Brucella cupin domain-containing protein: how antibody Fv substitutions fare, one variant at a time

The residue to notice first on this target is a lysine. It is the only one in the whole chain shown, and it sits on a face that is otherwise rich in glutamate. The target is a cupin domain-containing protein from Brucella, and the binder is an antibody Fv. Everything below comes from computation: structures and outcomes alike are predicted, and none has been measured.

Target sequence: MTDMELQIGGVIEAPGFRGTVLGCLEAGAVVIEAEINGEIEAHVSHNTEVAVLLSGCMRVVMQGEERLFRVGEFVIIPKGVEHAVVAEIPSRLLLIGAMD

Starting Fv, heavy then light chain: VH: DVQLQESGPSLVKPSQTLSLTCSVTGDTIKYFSWSWIRKFPGNRLEYMGYVRGRRPPVYNPSLKSRISITRDTSKNQYYLDLNSVTTEDTATYYCANLVLDYWGQGTLVTVSA VL: DIVLTQSPATLSVTPGNSVSLSCRASQSISDELHWYQQKSHESPRLLIKYASTRMSGIPSRFRGRGRGTRFRLSINSVETEDFGMYFCQQSDDNPLTFGGGTKLEIK

Computed backbone of the complex, before any changes:
Amino acid sequence: MTDMELQIGGVIEAPGFRGTVLGCLEAGAVVIEAEINGEIEAHVSHNTEVAVLLSGCMRVVMQGEERLFRVGEFVIIPKGVEHAVVAEIPSRLLLIGAMD
Amino acid sequence: DVQLQESGPSLVKPSQTLSLTCSVTGDTIKYFSWSWIRKFPGNRLEYMGYVRGRRPPVYNPSLKSRISITRDTSKNQYYLDLNSVTTEDTATYYCANLVLDYWGQGTLVTVSA
Amino acid sequence: DIVLTQSPATLSVTPGNSVSLSCRASQSISDELHWYQQKSHESPRLLIKYASTRMSGIPSRFRGRGRGTRFRLSINSVETEDFGMYFCQQSDDNPLTFGGGTKLEIK
């Protein structure tokens, strides 16, 4: 994750991922609307985050398990857990948490 | 449960390439990042680098000219190649996941003429 | 590279007494400091992640604290099984680095 000052309207891009900051919360947490497609390379979250699926579908792989998520479902990704996401079709999600 | 096991030669001659394999069971290596670490005589640990999905591996700059870490997802294995070894490369070599909470048992590699 | 300096290098203790191990980083690493135990002929074992979070199965006598550049690992009422090497490790910047270790030995 490149060092970037996160402000409302800011864009975060990586292979398979494009996120736009929608809002800022207390304690440095942000709300991001993200578009995902294909394989998003595994990474370790430095803060606990919540991902809510808004459209499409996604698989989340972490802690030895793979779970399919459908629209309206969510996952909590604990701090320090390496996780990967695969979007079989173009998908949108809401991310809540600190992004570094 | 995830398990990692190192394999390879225990003795390598100076100037040769040290090549090790880490076999992973209990989880696929496809999505995650996988590390090599070594422990020198005298209990000094050195993080060597890690391999990940489609992005380039990340190497310790002190080793960058000599190290290659690769993987084979079909065999669920990843590999260490360390070129041009000297006796200073004598160490116990460990494979581990990126967050270093799963470790192999370690394999001692001696570099000696 | 971020240098981690552990002190003391060796700590001799009678079982039942408490000890504290120090790790100092050459720059701020926020809470990105992790503690490992390594006993003879074993692989390192992660005890505490992110300065203060004990891993599952680690006894409560192990406690970590710190943020920024100064970190400590406390072991209350040391047991005979606790003797061995202890390493700190940072994950704030590549390359990941380890401290030089503290040997905990019986007095």
């Amino acid at each position: 994750m490149t060092d970037m000052e996160l402000q409302i309207g800011g864009v975060i891009e990586a292979p398979g991922f494009r996120g736009t900051v929608l809002g800022c919360l207390e304690a440095g947490a942000v709300v991001i609307e993200a578009e995902i497609n294909g394989e998003i390379e595994a990474h370790v979250s430095h803060n606990t985050e919540v991902a809510v699926l808004l459209s499409g579908c996604m698989r989340v792989v972490m802690q030895g398990e793979e779970r399919l998520f459908r629209v309206g479902e969510f996952v909590i990704i604990p701090k320090g857990v390496e996780h990967a996401v695969v979007a079989e079709i173009p998908s949108r999600l809401l991310l809540i948490g600190a992004m570094d | 449960d995830v398990q990692l096991q190192e394999s390879g030669p225990s003795l390598v001659k100076p100037s040769q390439t040290l090549s090790l394999t880490c076999s992973v069971t209990g989880d696929t290596i496809k999505y995650f990042s996988w590390s090599w670490i070594r422990k020198f005589p005298g209990n000094r640990l050195e993080y060597m680098g890690y391999v990940r999905g489609r992005r380039p591996p990340v190497y310790n700059p002190s080793l960058k000219s000599r190290i290659s870490i690769t993987r084979d997802t079909s065999k669920n294995q990843y590999y260490l190649d360390l070129n041009s070894v000297t006796t200073e490369d004598t160490a116990t070599y460990y494979c581990a996941n990126l967050v270093l909470d799963y470790w192999g048992q370690g394999t001692l590699v001696t570099v000696s003429a | 590279d971020i240098v981690l300096t552990q002190s003391p290098a060796t700590l001799s203790v009678t079982p039942g007494n408490s000890v504290s191990l120090s790790c100092r980083a050459s720059q701020s690493i926020s809470d990105e400091l992790h503690w490992y135990q390594q006993k003879s002929h074993e692989s390192p074992r992660l005890l505490i992640k992110y300065a203060s979070t004990r891993m599952s199965g680690i006894p409560s006598r192990f406690r970590g604290r710190g943020r920024g550049t100064r970190f400590r690992l406390s072991i209350n009422s040391v047991e005979t099984e606790d003797f061995g090497m202890y390493f700190c490790q940072q994950s704030d910047d590549n390359p990941l680095t380890f401290g030089g270790g503290t040997k905990l030995e019986i007095k």

The lysine is K79, in a loop next to G80. Nearby loops carry E39, E41 and E82, and the strands between them offer V61, M62, A84 and V86. Binder residues carry the prefix H: or L:, and target residues have none. Numbering runs sequentially along each chain, so it is not Kabat numbering. The template is the best design so far, and at the outset that is the starting Fv, whose placement on the target the model cannot settle.

1. H:L98P vs. the template: predicted weaker. H:98 sits in CDR-H3, where the substitution trades a flexible greasy side chain for a rigid ring. Neither version is placed reliably, so there are no old and new contacts to compare. Proline restricts the backbone, which may not suit this loop, but that is only an inference. The template keeps H:L98.

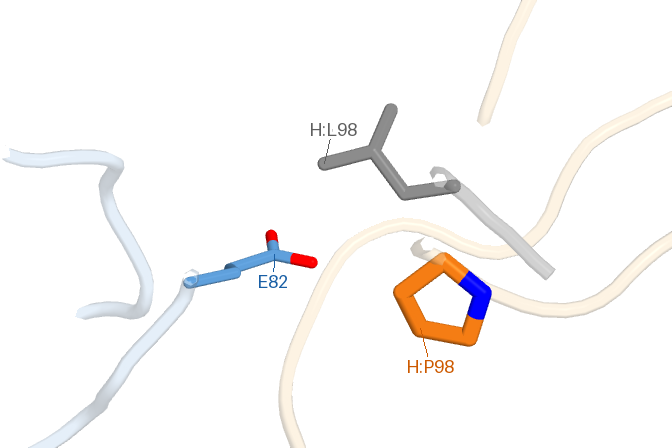
H:L98P near target residue E82, with the old side chain in gray, the new one in orange and the target in blue; the old binder is laid onto the new pose. Here and below, any dashes link polar atoms that lie close in one sampled model; the description keeps to bonds found in a majority of the models.

2. The variant with H:Y31W and H:S33L is annotated as affinity-lowering, by prediction. Both positions are in CDR-H1. The first substitution swaps one aromatic for a larger one, and the second replaces a small hydroxyl side chain with a greasy one. The model gives no dependable contacts before or after, so the drop cannot be assigned to either change. The template is unchanged.

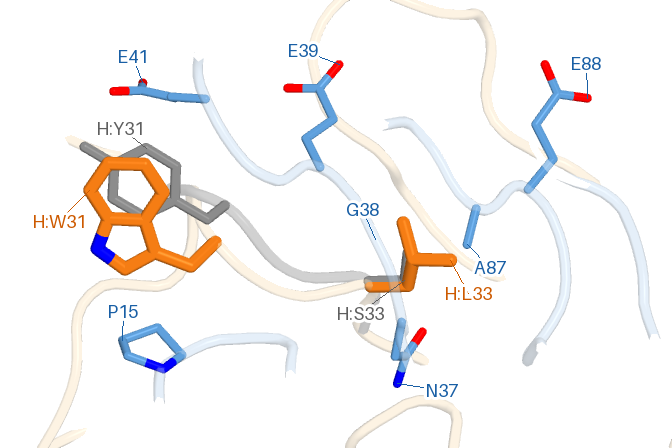
H:Y31W and H:S33L, with the old binder laid onto the new pose, near target residues including N37, E39, E41 and E88.

3. The H:G53Y, L:D31N mutant should bind the target less avidly than the template, according to the prediction. H:53 is in CDR-H2, where a bulky aromatic replaces a residue with no side chain. L:31 is in CDR-L1, where the substitution removes a negative charge while keeping a similar shape. With no trustworthy pose on either side, the contacts explain nothing here, and the two effects stay tangled. Neither substitution is carried forward.

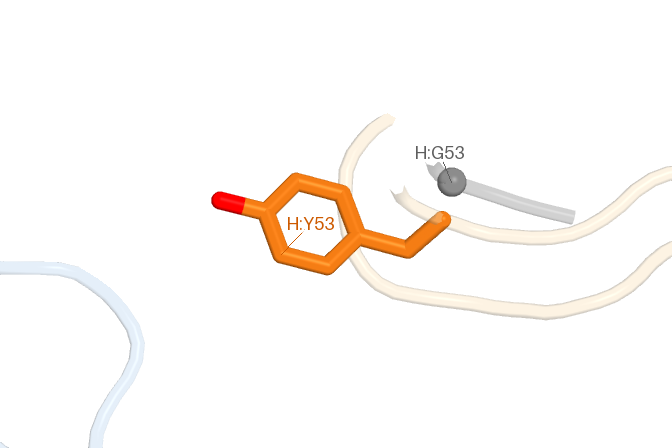
H:G53Y, with the old binder laid onto the new pose; no target residue is close enough to be drawn.

4. Carrying H:K30R and H:R54D, the binder forms an interaction with the target that is predicted to be stronger than the template's. H:30 is in CDR-H1 and H:54 in CDR-H2. The starting contacts are unknown, but in the new model H:R30 makes a salt bridge with E39, while H:D54 has no steady partner. Arginine's positive charge suits a glutamate, though lysine is positive too, so the charge alone does not account for the gain. The pair was only tried together, and the credit cannot be split. Both substitutions enter the template.

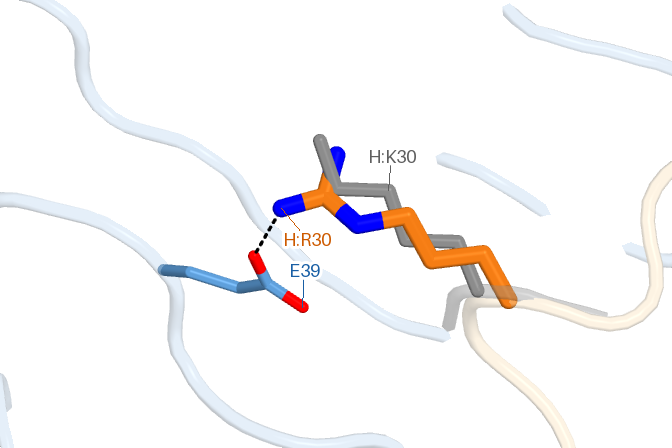
H:K30R beside target residue E39.

5. Effect of H:R55Y on target engagement: strongly reduced relative to the template, by prediction. H:R55 is in CDR-H2, and in the template it lies against E41 and forms a salt bridge with it. With tyrosine there, the model no longer gives a dependable placement. The likely reason is charge: tyrosine is neutral and cannot pair ionically with a glutamate. The template keeps H:R55.

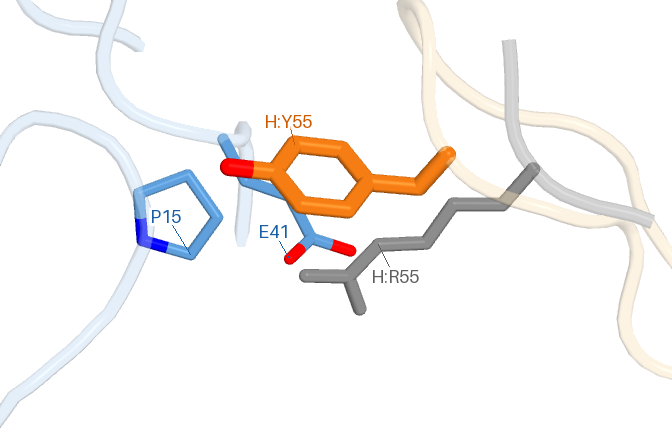
H:R55Y near target residues P15 and E41.

6. Status of L:K49T: predicted affinity much diminished versus the template. L:K49 is a framework residue just ahead of CDR-L2, and in the template it makes only slight contact with K79. Threonine is shorter and uncharged, and its placement is uncertain. Removing a positive charge from beside a target lysine might be expected to help, so the contacts do not explain this large loss. L:K49 stays.

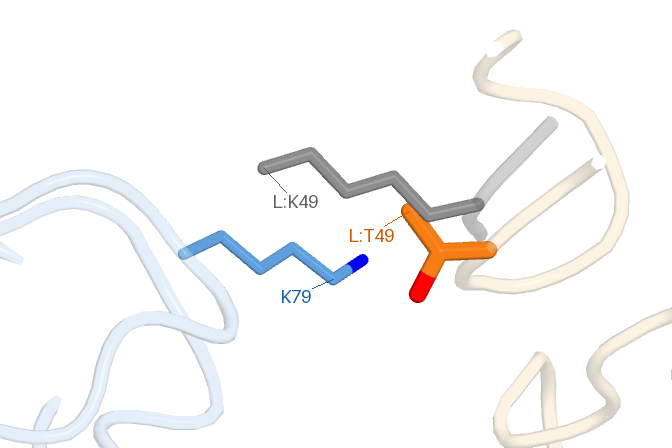
L:K49T near target residue K79.

7. H:R55Q vs. the template: predicted weaker. This is the CDR-H2 position facing E41 again, now with a side chain that is polar but neutral. The arginine's packing and salt bridge with E41 have no reliable replacement in the new model. Glutamine can still hydrogen-bond, so the missing positive charge is the plausible cause, as it is for tyrosine at this position. The template keeps its arginine.

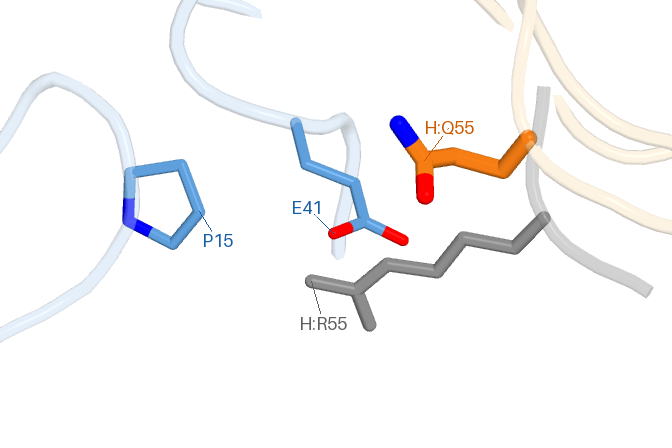
H:R55Q near target residues P15 and E41.

8. The variant L:Y50L is annotated as strongly affinity-lowering, again by prediction. L:Y50 is in CDR-L2, where it rests against K79 and G80 in the template. Leucine is smaller and has no aromatic ring, and the model cannot place it with confidence. An aromatic side chain is a good packing partner for a lysine, so losing the ring may be what hurts. L:Y50 is retained.

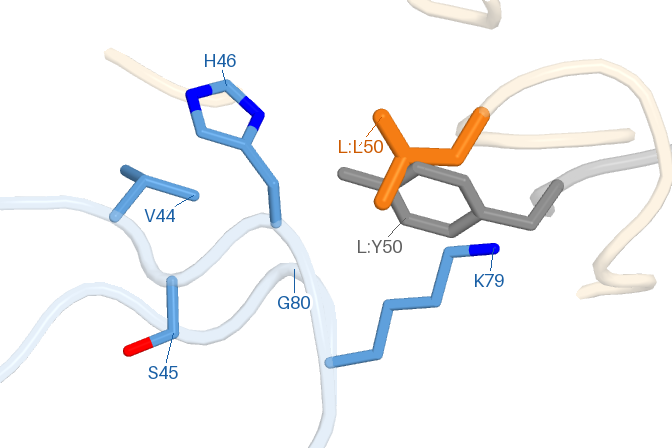
L:Y50L near target residues V44, H46, K79 and G80, among others.

9. The H:F32W mutant should bind the target far less avidly than the template, if the prediction holds. H:F32 is in CDR-H1 and packs against V61, M62, Q63 and E82. Tryptophan is also aromatic and greasy, but it is larger, and the model loses its grip on the pose. The space around these residues may simply not take the extra bulk. The template keeps phenylalanine here.

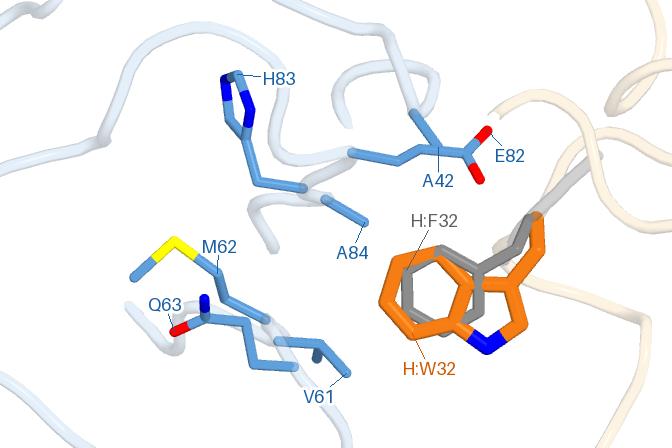
H:F32W near target residues including V61, M62, Q63 and E82.

10. Carrying H:R30Q and H:S33Q, the binder forms an interaction with the target that is predicted to be much weaker than the template's. Both positions are in CDR-H1. In the template, H:R30 forms a salt bridge with E39, while H:S33 hydrogen-bonds to E82 through both its backbone and its side chain. Neither glutamine is placed reliably. H:R30Q gives up a positive charge and H:S33Q puts a longer side chain where a small one sat; either could matter, and this variant does not separate them. Both original residues stay.

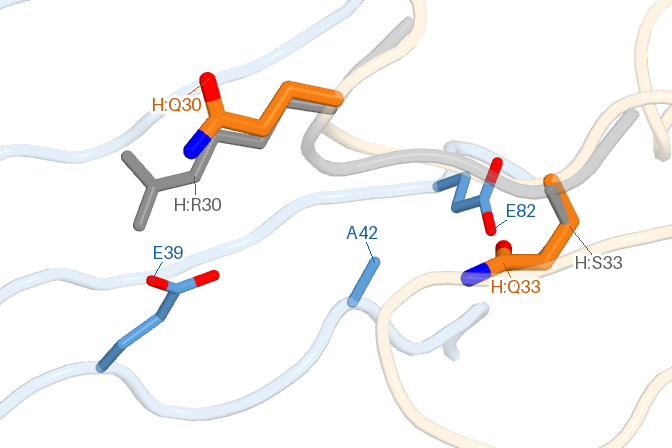
H:R30Q and H:S33Q near target residues E39, A42 and E82, with the variant laid onto the earlier design's pose.

11. Effect of H:Y31F on target engagement: strongly reduced relative to the template, by prediction. H:Y31, in CDR-H1, packs on E39, V61, A84 and V86. Phenylalanine keeps the ring and loses only the hydroxyl, yet the pose becomes unreliable. The template shows no hydrogen bond from this tyrosine to the target, so its contacts do not account for so large a drop. The tyrosine remains.

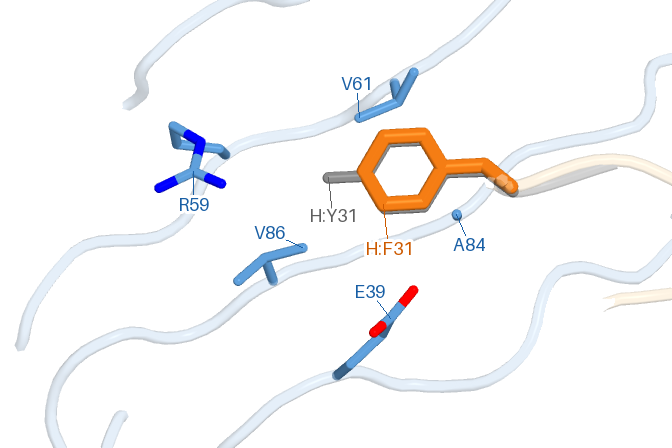
H:Y31F near target residues including E39, V61, A84 and V86.

12. Status of L:D31Y: predicted affinity much diminished versus the template. L:D31 is in CDR-L1, where it forms a salt bridge with K79. Tyrosine is bulkier and neutral, and the model does not place it convincingly. The simplest inference is that the target's lone lysine loses its negatively charged partner. L:D31 stays in the template.

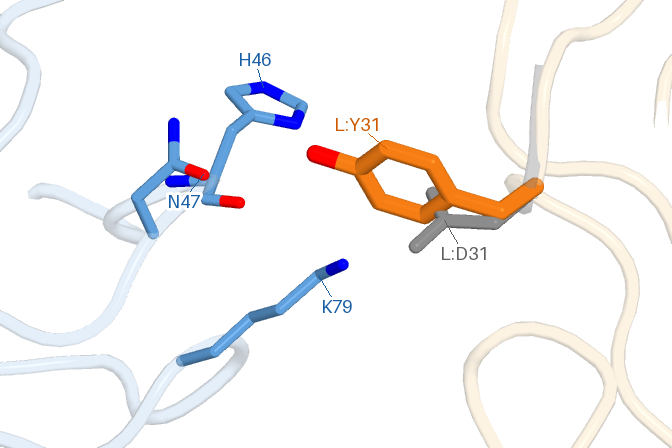
L:D31Y near target residues H46, N47 and K79, with the variant laid onto the earlier design's pose.

13. H:G53N vs. the template: predicted stronger. H:G53, in CDR-H2, has no steady contact with the target, whereas H:N53 gains a hydrogen bond to E39. Elsewhere, H:D27 no longer packs on Q63. A modest polar side chain next to a glutamate is a reasonable source of the gain, since glycine has no side chain to offer. H:N53 joins the template.

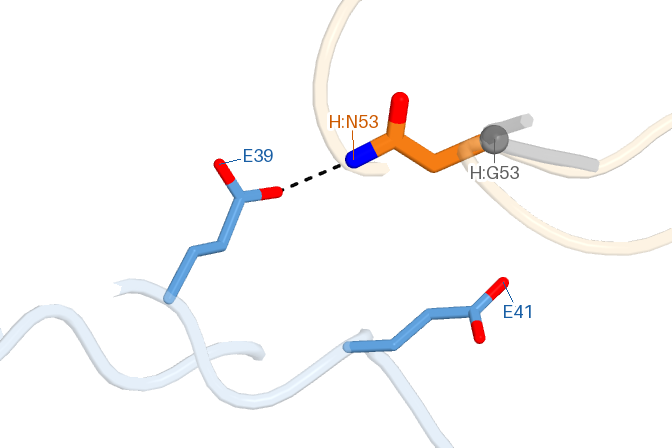
H:G53N near target residues E39 and E41.

14. The variant H:R55Y, now tested on the updated template, is annotated as affinity-lowering by prediction. This time the model does place the tyrosine, and it still packs on E41. What disappears is the salt bridge that H:R55 makes with that same glutamate. Contact without charge seems to be a poorer match for E41, consistent with the other neutral residues tried here. Arginine is kept.

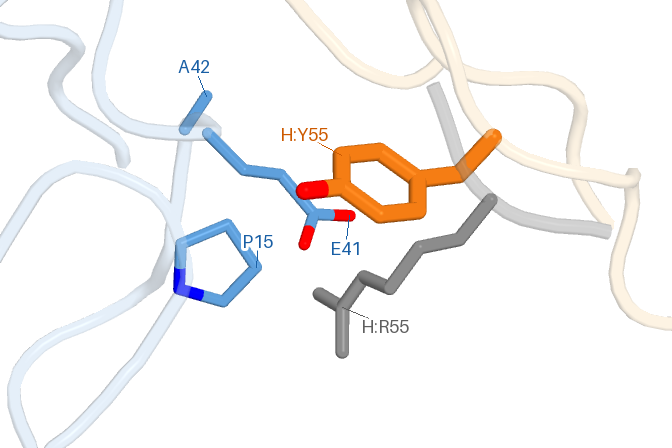
H:R55Y on the updated template, near target residues P15, E41 and A42.

15. The H:F32L mutant should bind the target more avidly than the template, by prediction. H:F32 packs on V61, M62, Q63 and E82. H:L32 keeps the last three, gives up V61 and picks up H83. Around it, H:D27 now packs on G64 and H:Y102 on Q63, while H:Y31 loses A84. A smaller greasy side chain may fit this patch better and let its neighbors settle closer, though that is an inference. H:L32 enters the template.

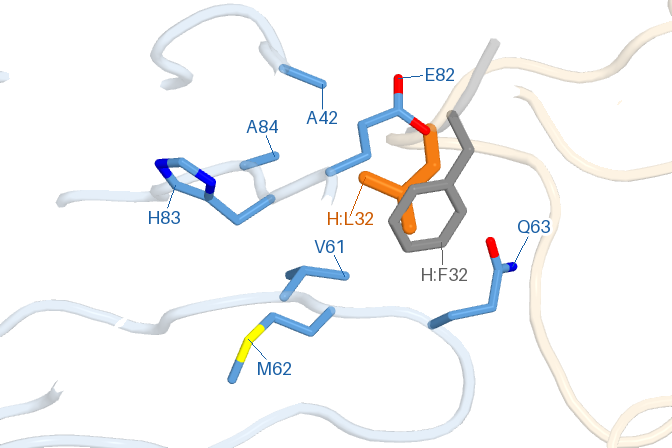
H:F32L near target residues including V61, M62, Q63, E82 and H83.

16. Carrying H:L32G and H:N53K, the binder forms an interaction with the target that is predicted to be far weaker than the template's. The template's H:L32 packs on M62, Q63, E82 and H83, and its H:N53 hydrogen-bonds to E39. Neither new residue has a dependable position. Glycine leaves nothing to fill the greasy contact, which is a likely contributor. Lysine's positive charge ought to be compatible with E39, so its share of the loss is unclear. Neither substitution is kept.

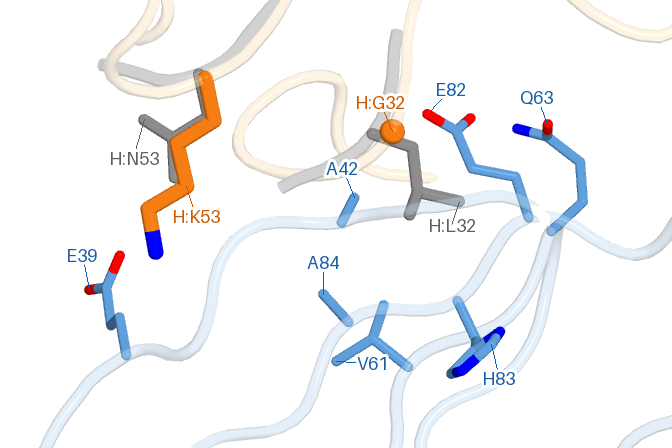
H:L32G and H:N53K near target residues including E39, Q63, E82 and H83, with the variant laid onto the earlier design's pose.

17. Effect of H:Y31W with L:S30K on target engagement: predicted comparable to the template. H:W31 packs on E39, V61 and V86, exactly the residues H:Y31 touches. L:30, in CDR-L1, has no steady target contact as serine or as lysine. Unchanged contacts fit an unchanged outcome, with one large aromatic standing in for another. The template is not replaced.

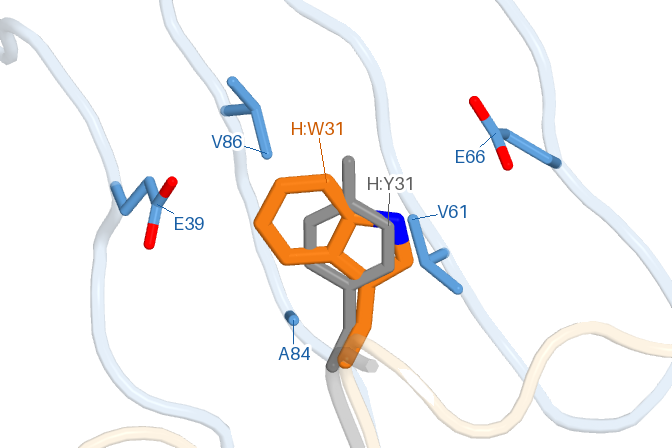
H:Y31W near target residues including E39, V61, E66 and V86.

18. Status of H:Y31W on its own: predicted affinity retained from the template. The tryptophan again packs on E39, V61 and V86, as the tyrosine does. This isolates the heavy-chain change from the previous variant and suggests that L:S30K was not masking a gain or a loss. With no predicted advantage, the template keeps H:Y31.

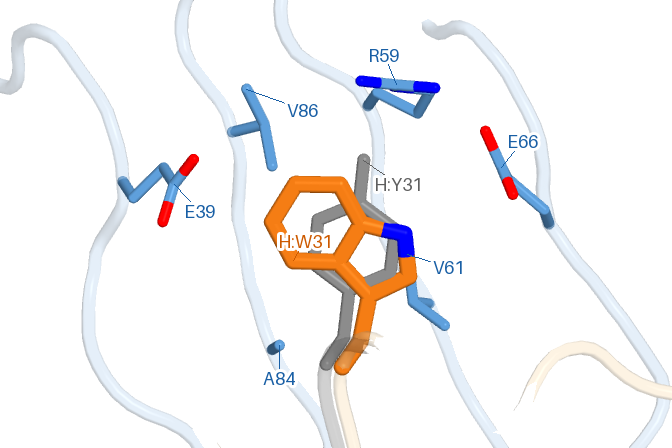
H:Y31W alone, near target residues including E39, V61, A84 and V86.

The best design is therefore the template that came out of variant 15. It differs from the starting Fv by H:K30R, H:F32L, H:G53N and H:R54D, and it is predicted to bind far better than that start. Confidence in its modelled interface is moderate.

Best design, heavy then light chain: VH: DVQLQESGPSLVKPSQTLSLTCSVTGDTIRYLSWSWIRKFPGNRLEYMGYVRNDRPPVYNPSLKSRISITRDTSKNQYYLDLNSVTTEDTATYYCANLVLDYWGQGTLVTVSA VL: DIVLTQSPATLSVTPGNSVSLSCRASQSISDELHWYQQKSHESPRLLIKYASTRMSGIPSRFRGRGRGTRFRLSINSVETEDFGMYFCQQSDDNPLTFGGGTKLEIK

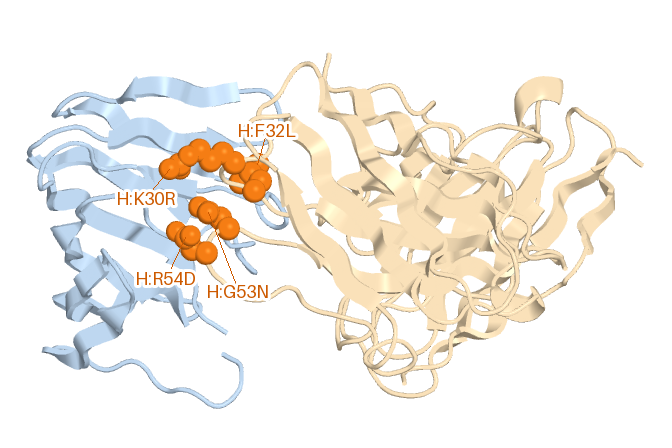
The whole final complex, with the target in pale blue, the binder in pale orange and the side chains that differ from the start as orange spheres.

What this target wants, as far as the predictions go, is charge matched to charge around a small greasy center. H:55 favors arginine opposite E41: tyrosine, tried twice, and glutamine both score as losses. H:R30 pairs with E39, although the substitutions that brought it in and took it out each came with a partner. On the light chain, L:31 favors aspartate for K79. Tyrosine there is a large predicted loss, and asparagine was tried only alongside another change. L:50 favors tyrosine over leucine against K79 and G80.

In the center, H:32 favors leucine, with phenylalanine behind it and tryptophan far worse; glycine also fails, but in a paired variant. H:31 accepts tyrosine or tryptophan but not phenylalanine, for reasons the contacts leave open. H:S33 bonds to E82, and both variants that replace it lose, again with other changes present. H:53 does well with asparagine near E39, while tyrosine and lysine appear only in losing pairs.

The predictions advise against neutral side chains opposite E41, oversized ones at H:32, proline at H:98 and threonine at L:49, the last without a clear reason. One loose end is H:D54, which sits close to E39 with the same charge. It arrived together with H:K30R, so its own effect is unknown, and a neutral or positive residue there would be a sensible next test.